Scientist: How does a small helical binder grip a surface where a few greasy side chains sit among acids and amides? That is the problem at this site on a VOC domain-containing protein from Candidatus Magasanikbacteria.

The target sequence is MTGLETHITSPTTFLDKLFSSLAEVHIDVSNFFLDHICYRVETTEEYERYKNMLADYGTLLSETTVSGRLISTYKLHEPIVYKDRHIPLLELPSPKPGKHYDSGLEHAEFVIDTSFENFMAMYPEVQFETKDLQKEINPDIRISFDGYSVKFHQQSLEDVITFEQSQ

The starting 76-residue minibinder is SEAAERLIDEFIDALLKLMRVPADPRLRERLREAFRAALRGSSPANRRADLMRAAFRILREHRREESERSQEGGRQ

Backbone model:
């Protein structure tokens, strides 16, 4: 067994589906930075196993409690390459209490350069999920597809973590 | 206090640089006002988190206003 892809399945297959879904709803992300992808795990035990494994492939930037459970963020030693994109971070959330998750790559997040309101207004037929606009730090909006989602936030996760830790 | 104002200004400088937001006197003043309010209501243990929350609130408002201005002002 070699490489990160042995553990997290093919990122290329995941991203091909994700970009196809965005194209179907006519969302153009060509100018937006894809700053991280998220790998979900089913159990707290799997979370701990994946943290230990990811230490071989990246540096732990942050592990914090978010919505009642731990989320780890890794800066990859070698970014995930997808076409001309270099994706620097992998996010690993532990499961929320009482929720079931299938293990696997589940979402990607893009940095937008407009207000959320203007972004959503550009795509009036898309059903955005807006509950996370209530987050006080780096709020996001989401589009759910079958088995995965795409999120949009206004600051890259690495920049938020770096600023938070520098002060 | 003078030390608190230095902290606020350093926090603003680091924020705008790291988040790649162009410096703008109105934005700076809004950040100062929000940070003063946050510091008045926070304990030392919560100070960083309270400043982060205030920062993101002001930045989100600023980006909404910039988006509205771009839609309206591009026809000059």
């Amino acid at each position: 067994m070699t490489g990160l892809e042995t553990h997290i399945t093919s990122p290329t297959t995941f991203l091909d589906k994700l970009f196809s879904s965005l194209a179907e709803v006519h969302i153009d992300v060509s100018n937006f930075f894809l700053d991280h992808i998220c790998y979900r795990v089913e159990t707290t035990e799997e979370y701990e196993r994946y943290k230990n494994m990811l230490a071989d492939y990246g540096t732990l930037l942050s592990e914090t409690t978010v919505s009642g459970r731990l989320i780890s963020t890794y800066k990859l030693h070698e970014p995930i390459v997808y076409k001309d994109r270099h994706i620097p971070l992998l996010e690993l959330p532990s499961p929320k209490p009482g929720k079931h998750y299938d293990s696997g790559l589940e979402h990607a997040e893009f940095v937008i350069d407009t207000s959320f309101e203007n972004f959503m207004a550009m795509y009036p037929e898309v059903q955005f999920e807006t509950k996370d606009l209530q987050k006080e730090i780096n709020p996001d909006i989401r589009i759910s597809f079958d088995g995965y989602s795409v999120k949009f936030h206004q600051q890259s996760l690495e920049d938020v973590i770096t600023f938070e830790q520098s002060q | 206090s003078e030390a608190a104002e230095r902290l606020i200004d350093e926090f603003i400088d680091a924020l705008l640089k790291l988040m790649r937001v162009p410096a703008d006197p109105r934005l700076r003043e809004r950040l100062r006002e929000a940070f003063r309010a946050a510091l008045r209501g926070s304990s030392p243990a919560n100070r960083r988190a309270d400043l982060m929350r205030a920062a993101f609130r002001i930045l989100r408002e600023h980006r909404r206003e910039e988006s509205e201005r771009s839609q309206e002002g591009g026809r000059q």

Colleague: The binder meets it mainly with helices 1 and 3. All structures and binding effects here are computed, not measured, and may be mistaken. Each mutant is built on the incumbent, the best design so far, and compared with it.

Scientist: Take alanine 14 to leucine, in the binder's helix 1. The alanine only grazes the target's Phe163 and Gln167.

Colleague: This is predicted to be beneficial and becomes the incumbent. Leu14 rests against Phe163, probably covering ring surface that a methyl group hardly reaches.

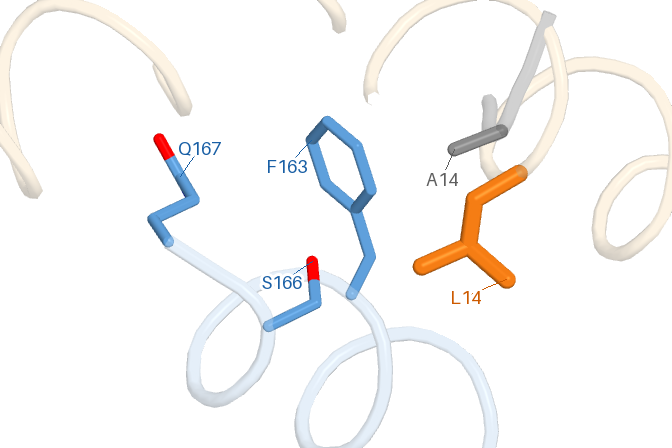
Alanine 14 to leucine near Phe163, Ser166 and Gln167, with the old side chain gray, the new one orange and target residues blue. In every panel, a dashed line is a polar contact in that particular model; the text goes by what most predictions agree on, which may be fewer bonds.

Scientist: What about arginine 48 to glutamine with phenylalanine 56 to alanine, in helix 3? Arg48 touches the target's Glu164 and Gln167 and hydrogen-bonds to their backbones. Phe56 lies against its Ile137, Asn138 and Val160.

Colleague: Computed binding goes down sharply, and no reliable pose emerges. Losing either the hydrogen bonds or the ring could matter, and this mutant cannot separate them.

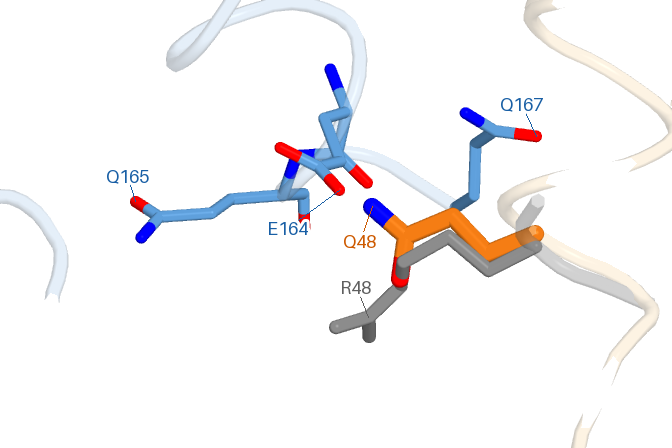
Arginine 48 to glutamine, overlaid on the incumbent's pose near Glu164, Gln165 and Gln167.

Scientist: And phenylalanine 56 to leucine alone, at that same patch?

Colleague: The calculation strongly disfavors it and finds no convincing placement. Leucine is hydrophobic too, so the ring's size or flatness seems to matter.

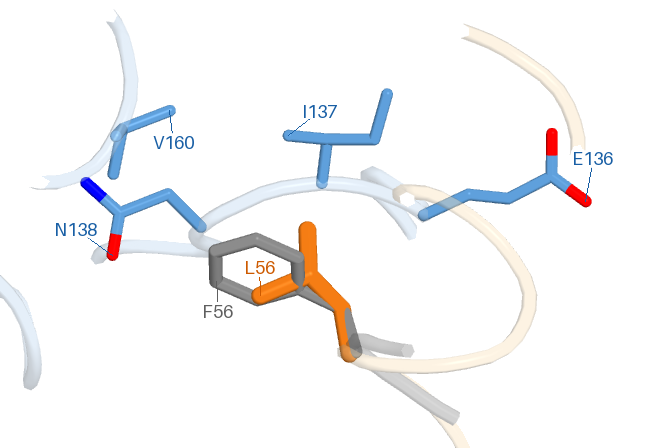
Phenylalanine 56 to leucine, overlaid on the incumbent's pose near Ile137, Asn138 and Val160.

Scientist: Then phenylalanine 56 to tryptophan, a larger ring against those residues?

Colleague: That is expected to reduce affinity greatly, again without a dependable pose. The space may be too tight for an indole, so Phe56 stays.

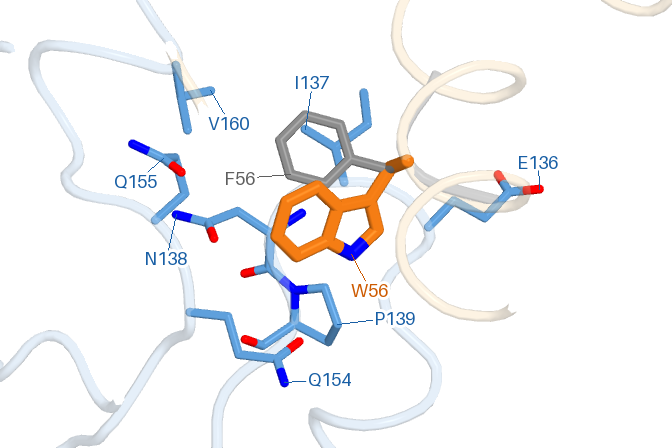
Phenylalanine 56 to tryptophan, overlaid on the incumbent's pose near Ile137, Asn138, Gln155 and Val160.

Scientist: In helix 1, Leu18 contacts the target's Thr162 and Phe163. How does leucine 18 to valine fare?

Colleague: It is favored by the calculation and carried forward. Val18 keeps both partners and adds Asp159, while the binder's Arg63 gains contacts with Asp113 and the backbone of Ile112. A shorter side chain may let the binder settle differently, though it gives up some contacts around Glu164 and Gln167.

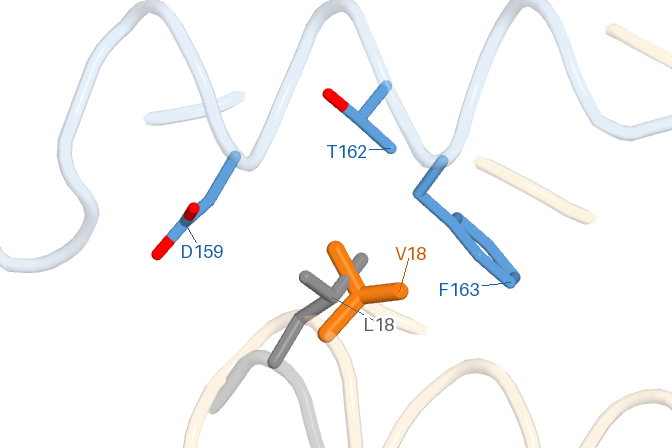
Leucine 18 to valine beside Asp159, Thr162 and Phe163.

Scientist: With that valine against Asp159, Thr162 and Phe163, what of valine 18 to lysine?

Colleague: It is predicted to be highly deleterious, leaving the pose uncertain. Despite the nearby acid, this spot probably suits a compact nonpolar group better than a long, charged one.

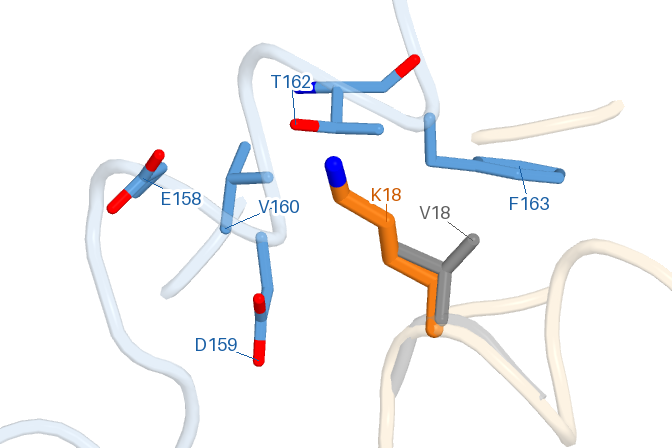
Valine 18 to lysine, overlaid on the incumbent's pose near Asp159, Thr162 and Phe163.

Scientist: Consider leucine 14 to valine, where the leucine leans on the target's Phe163.

Colleague: That is predicted to be neutral, and Leu14 remains. Valine still reaches Phe163, suggesting that either branched side chain covers enough of the ring.

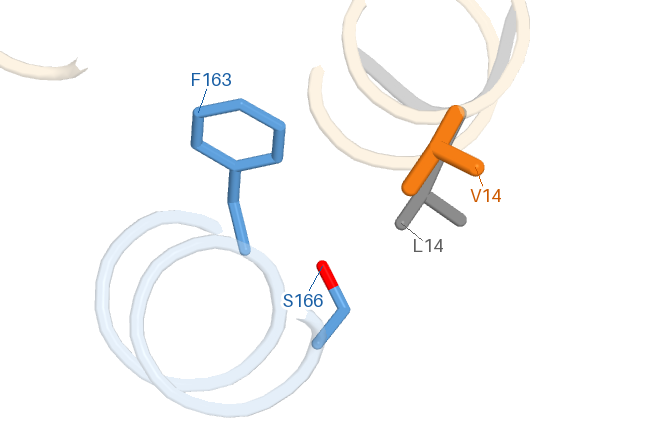
Leucine 14 to valine beside Phe163 and Ser166.

Scientist: The binder's Arg53 lies against the target's Glu136 and forms a salt bridge with it. What does arginine 53 to serine do?

Colleague: Computed binding falls steeply, with no trustworthy pose. Serine has neither the reach nor the charge to pair with Glu136, which likely explains the loss.

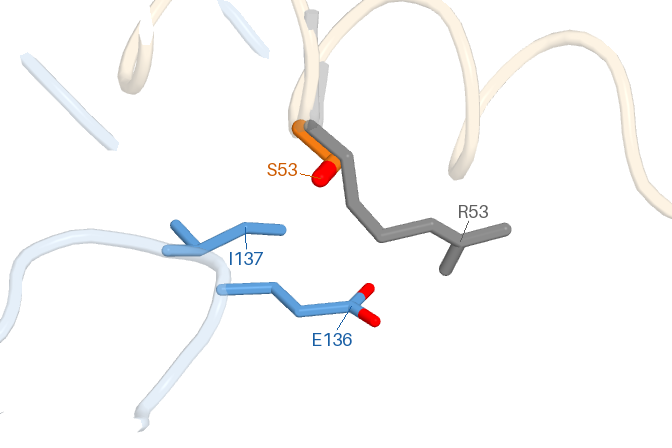
Arginine 53 to serine near Glu136 and Ile137.

Scientist: Suppose we combine phenylalanine 56 to leucine with serine 67 to glycine. The ring sits on the Ile137 patch, while Ser67 hydrogen-bonds to the target's Ser115 backbone and, through its own backbone, to Asn118.

Colleague: The pair is strongly disfavored by the calculation and cannot be placed reliably. Leu56 does that by itself, so we learn little about the glycine.

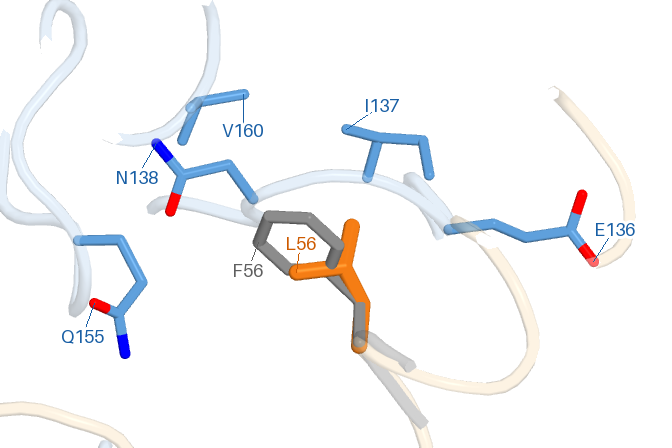
Phenylalanine 56 to leucine in the double mutant, overlaid on the incumbent's pose near Ile137, Asn138 and Val160.

Scientist: How about arginine 64 to lysine? The arginine touches the target's Ser115 and forms a salt bridge with Glu117.

Colleague: Computed binding hardly moves, so the incumbent stands. Lys64 keeps the Ser115 contact without the bridge, which suggests this ion pair contributes little.

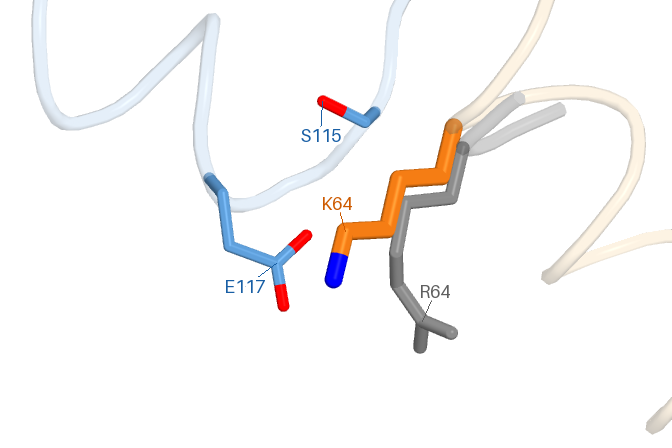
Arginine 64 to lysine near Ser115 and Glu117.

Scientist: Arg60 of the binder hydrogen-bonds to the target's Leu133 backbone and rests on Pro139. What happens with arginine 60 to glutamate?

Colleague: This is expected to reduce affinity severely, and no clear pose remains. Glutamate cannot donate a hydrogen bond to a backbone carbonyl, and an acidic surface may also repel it.

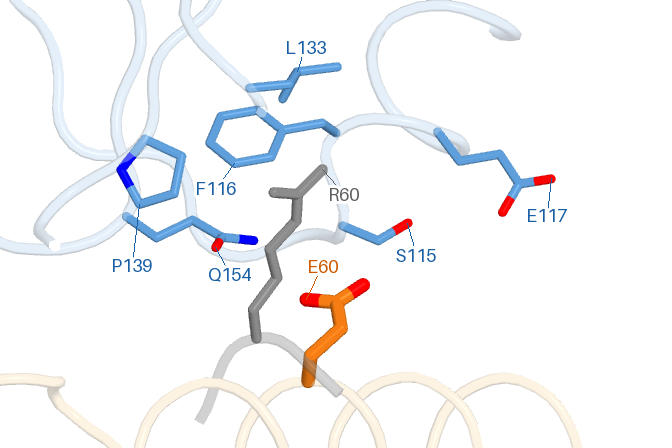
Arginine 60 to glutamate, overlaid on the incumbent's pose near Glu117, Leu133 and Pro139.

Scientist: Take methionine 19 to phenylalanine, in helix 1. The methionine touches the target's Gln155, Asp159, Val160 and Phe163.

Colleague: It is expected to enhance affinity, giving a new incumbent. Phe19 has the same neighbors, so the contacts alone don't explain the gain. A rigid ring may fill the space better than a flexible chain.

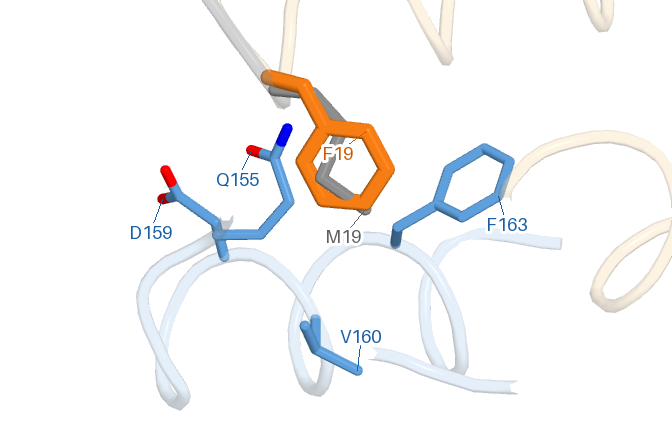
Methionine 19 to phenylalanine among Gln155, Asp159, Val160 and Phe163.

Scientist: What of phenylalanine 11 to leucine together with arginine 48 to lysine? Both original residues contact the target's Gln167, and Arg48 also hydrogen-bonds to the Glu164 backbone.

Colleague: Computed binding goes up, and both replacements are kept. Leu11 only brushes Phe163 and Gln167, while Lys48 stays on Gln167 without the hydrogen bond. Those contacts offer no clear reason for the gain, and neither replacement can be credited separately.

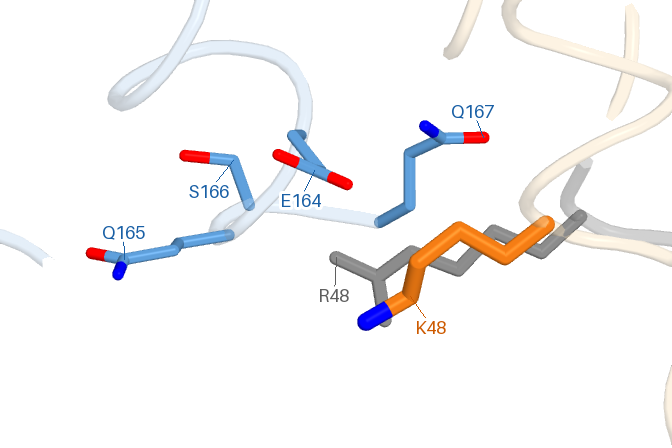
Arginine 48 to lysine near Glu164, Ser166 and Gln167.

Scientist: And serine 67 to aspartate, where the serine bonds to the target's Ser115 and Asn118?

Colleague: The prediction is neutral, so Ser67 is retained. Asp67 touches Thr114, Ser115 and Asn118, and hydrogen-bonds to both the backbone and side chain of Ser115. The cost of pulling water off a carboxylate may cancel what it adds.

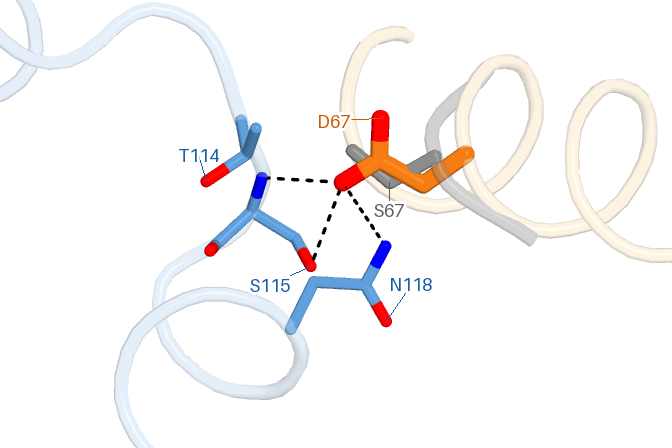
Serine 67 to aspartate beside Thr114, Ser115 and Asn118.

Scientist: The binder's Met52 nestles against the target's Ile137, Phe163 and Glu164. How does methionine 52 to serine compare?

Colleague: Affinity is expected to stay about the same, and the incumbent holds. Ser52 hydrogen-bonds to Glu164 and Gln167, and the binder's Ala55 now meets Phe163. These contacts plausibly offset the lost packing.

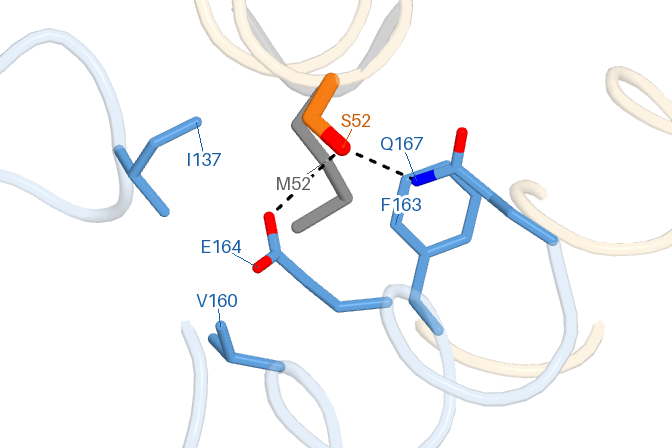
Methionine 52 to serine near Ile137, Phe163, Glu164 and Gln167.

Scientist: What about phenylalanine 56 to tyrosine? In this incumbent, the ring contacts the target's Ile137, Asn138, Gln155 and Val160.

Colleague: It is predicted to be markedly deleterious. Tyr56 keeps those partners except Gln155, and the binder's Arg53 slips off Ile137. The hydroxyl may crowd a snug site or be buried without a partner.

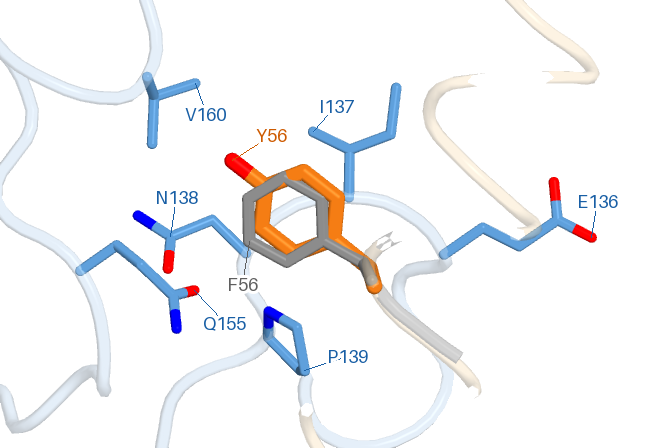
Phenylalanine 56 to tyrosine among Ile137, Asn138, Gln155 and Val160.

Scientist: And phenylalanine 56 to glutamate, facing those same residues?

Colleague: The calculation disfavors it heavily and yields no credible pose. A charge against Ile137 and Val160 is probably costly and, like the other replacements here, lacks the fit of a plain phenyl ring.

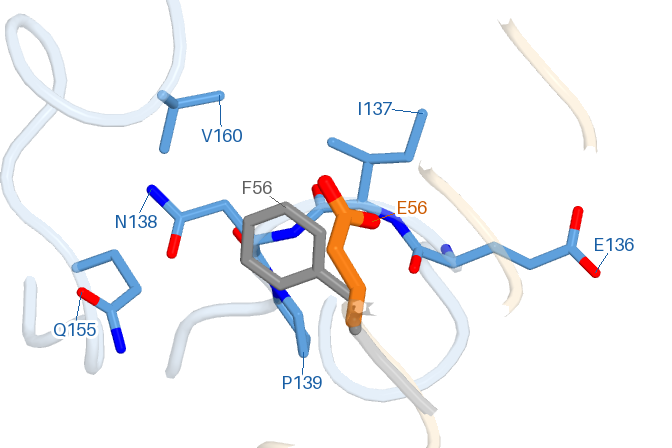
Phenylalanine 56 to glutamate, overlaid on the incumbent's pose near Ile137, Asn138, Gln155 and Val160.

Scientist: Which design comes out best overall?

Colleague: The one carrying Leu11, Leu14, Val18, Phe19 and Lys48. Its computed binding is far better than the starting design's, and its interface is modelled with confidence.

Its sequence is SEAAERLIDELIDLLLKVFRVPADPRLRERLREAFRAALRGSSPANRKADLMRAAFRILREHRREESERSQEGGRQ

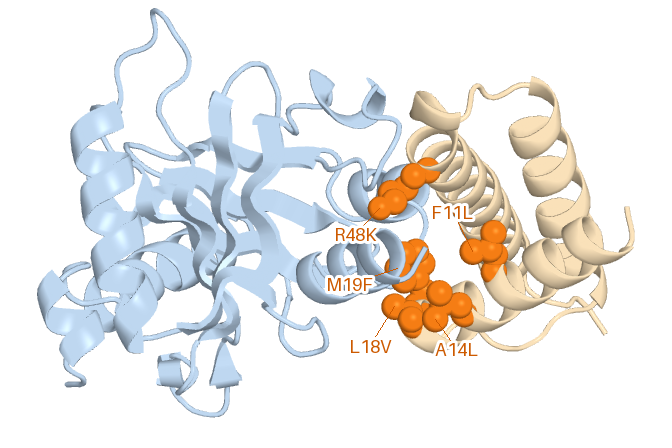
The final complex, with the target pale blue, the binder pale orange and side chains that differ from the start as orange spheres.

Scientist: So what does this target want from a binder?

Colleague: The predictions favor a closely fitted nonpolar center over the target's Ile137, Val160 and Phe163. On the binder, that means phenylalanine at 56 and 19, leucine or valine at 14, and compact valine at 18. Leu15 also covers Phe163, though it is never varied.

Around that center, they favor Arg53 paired with the target's Glu136 and Arg60 reaching its Leu133 backbone. The binder's Arg20 pairs with Asp159, also untested. Leu11 and Lys48 are favored as a pair, while positions 52, 64 and 67 tolerate serine, lysine and aspartate, respectively, without predicted gain.

The calculation argues against lysine at 18, serine at 53, glutamate at 60 and every tested substitute for Phe56, even another aromatic residue.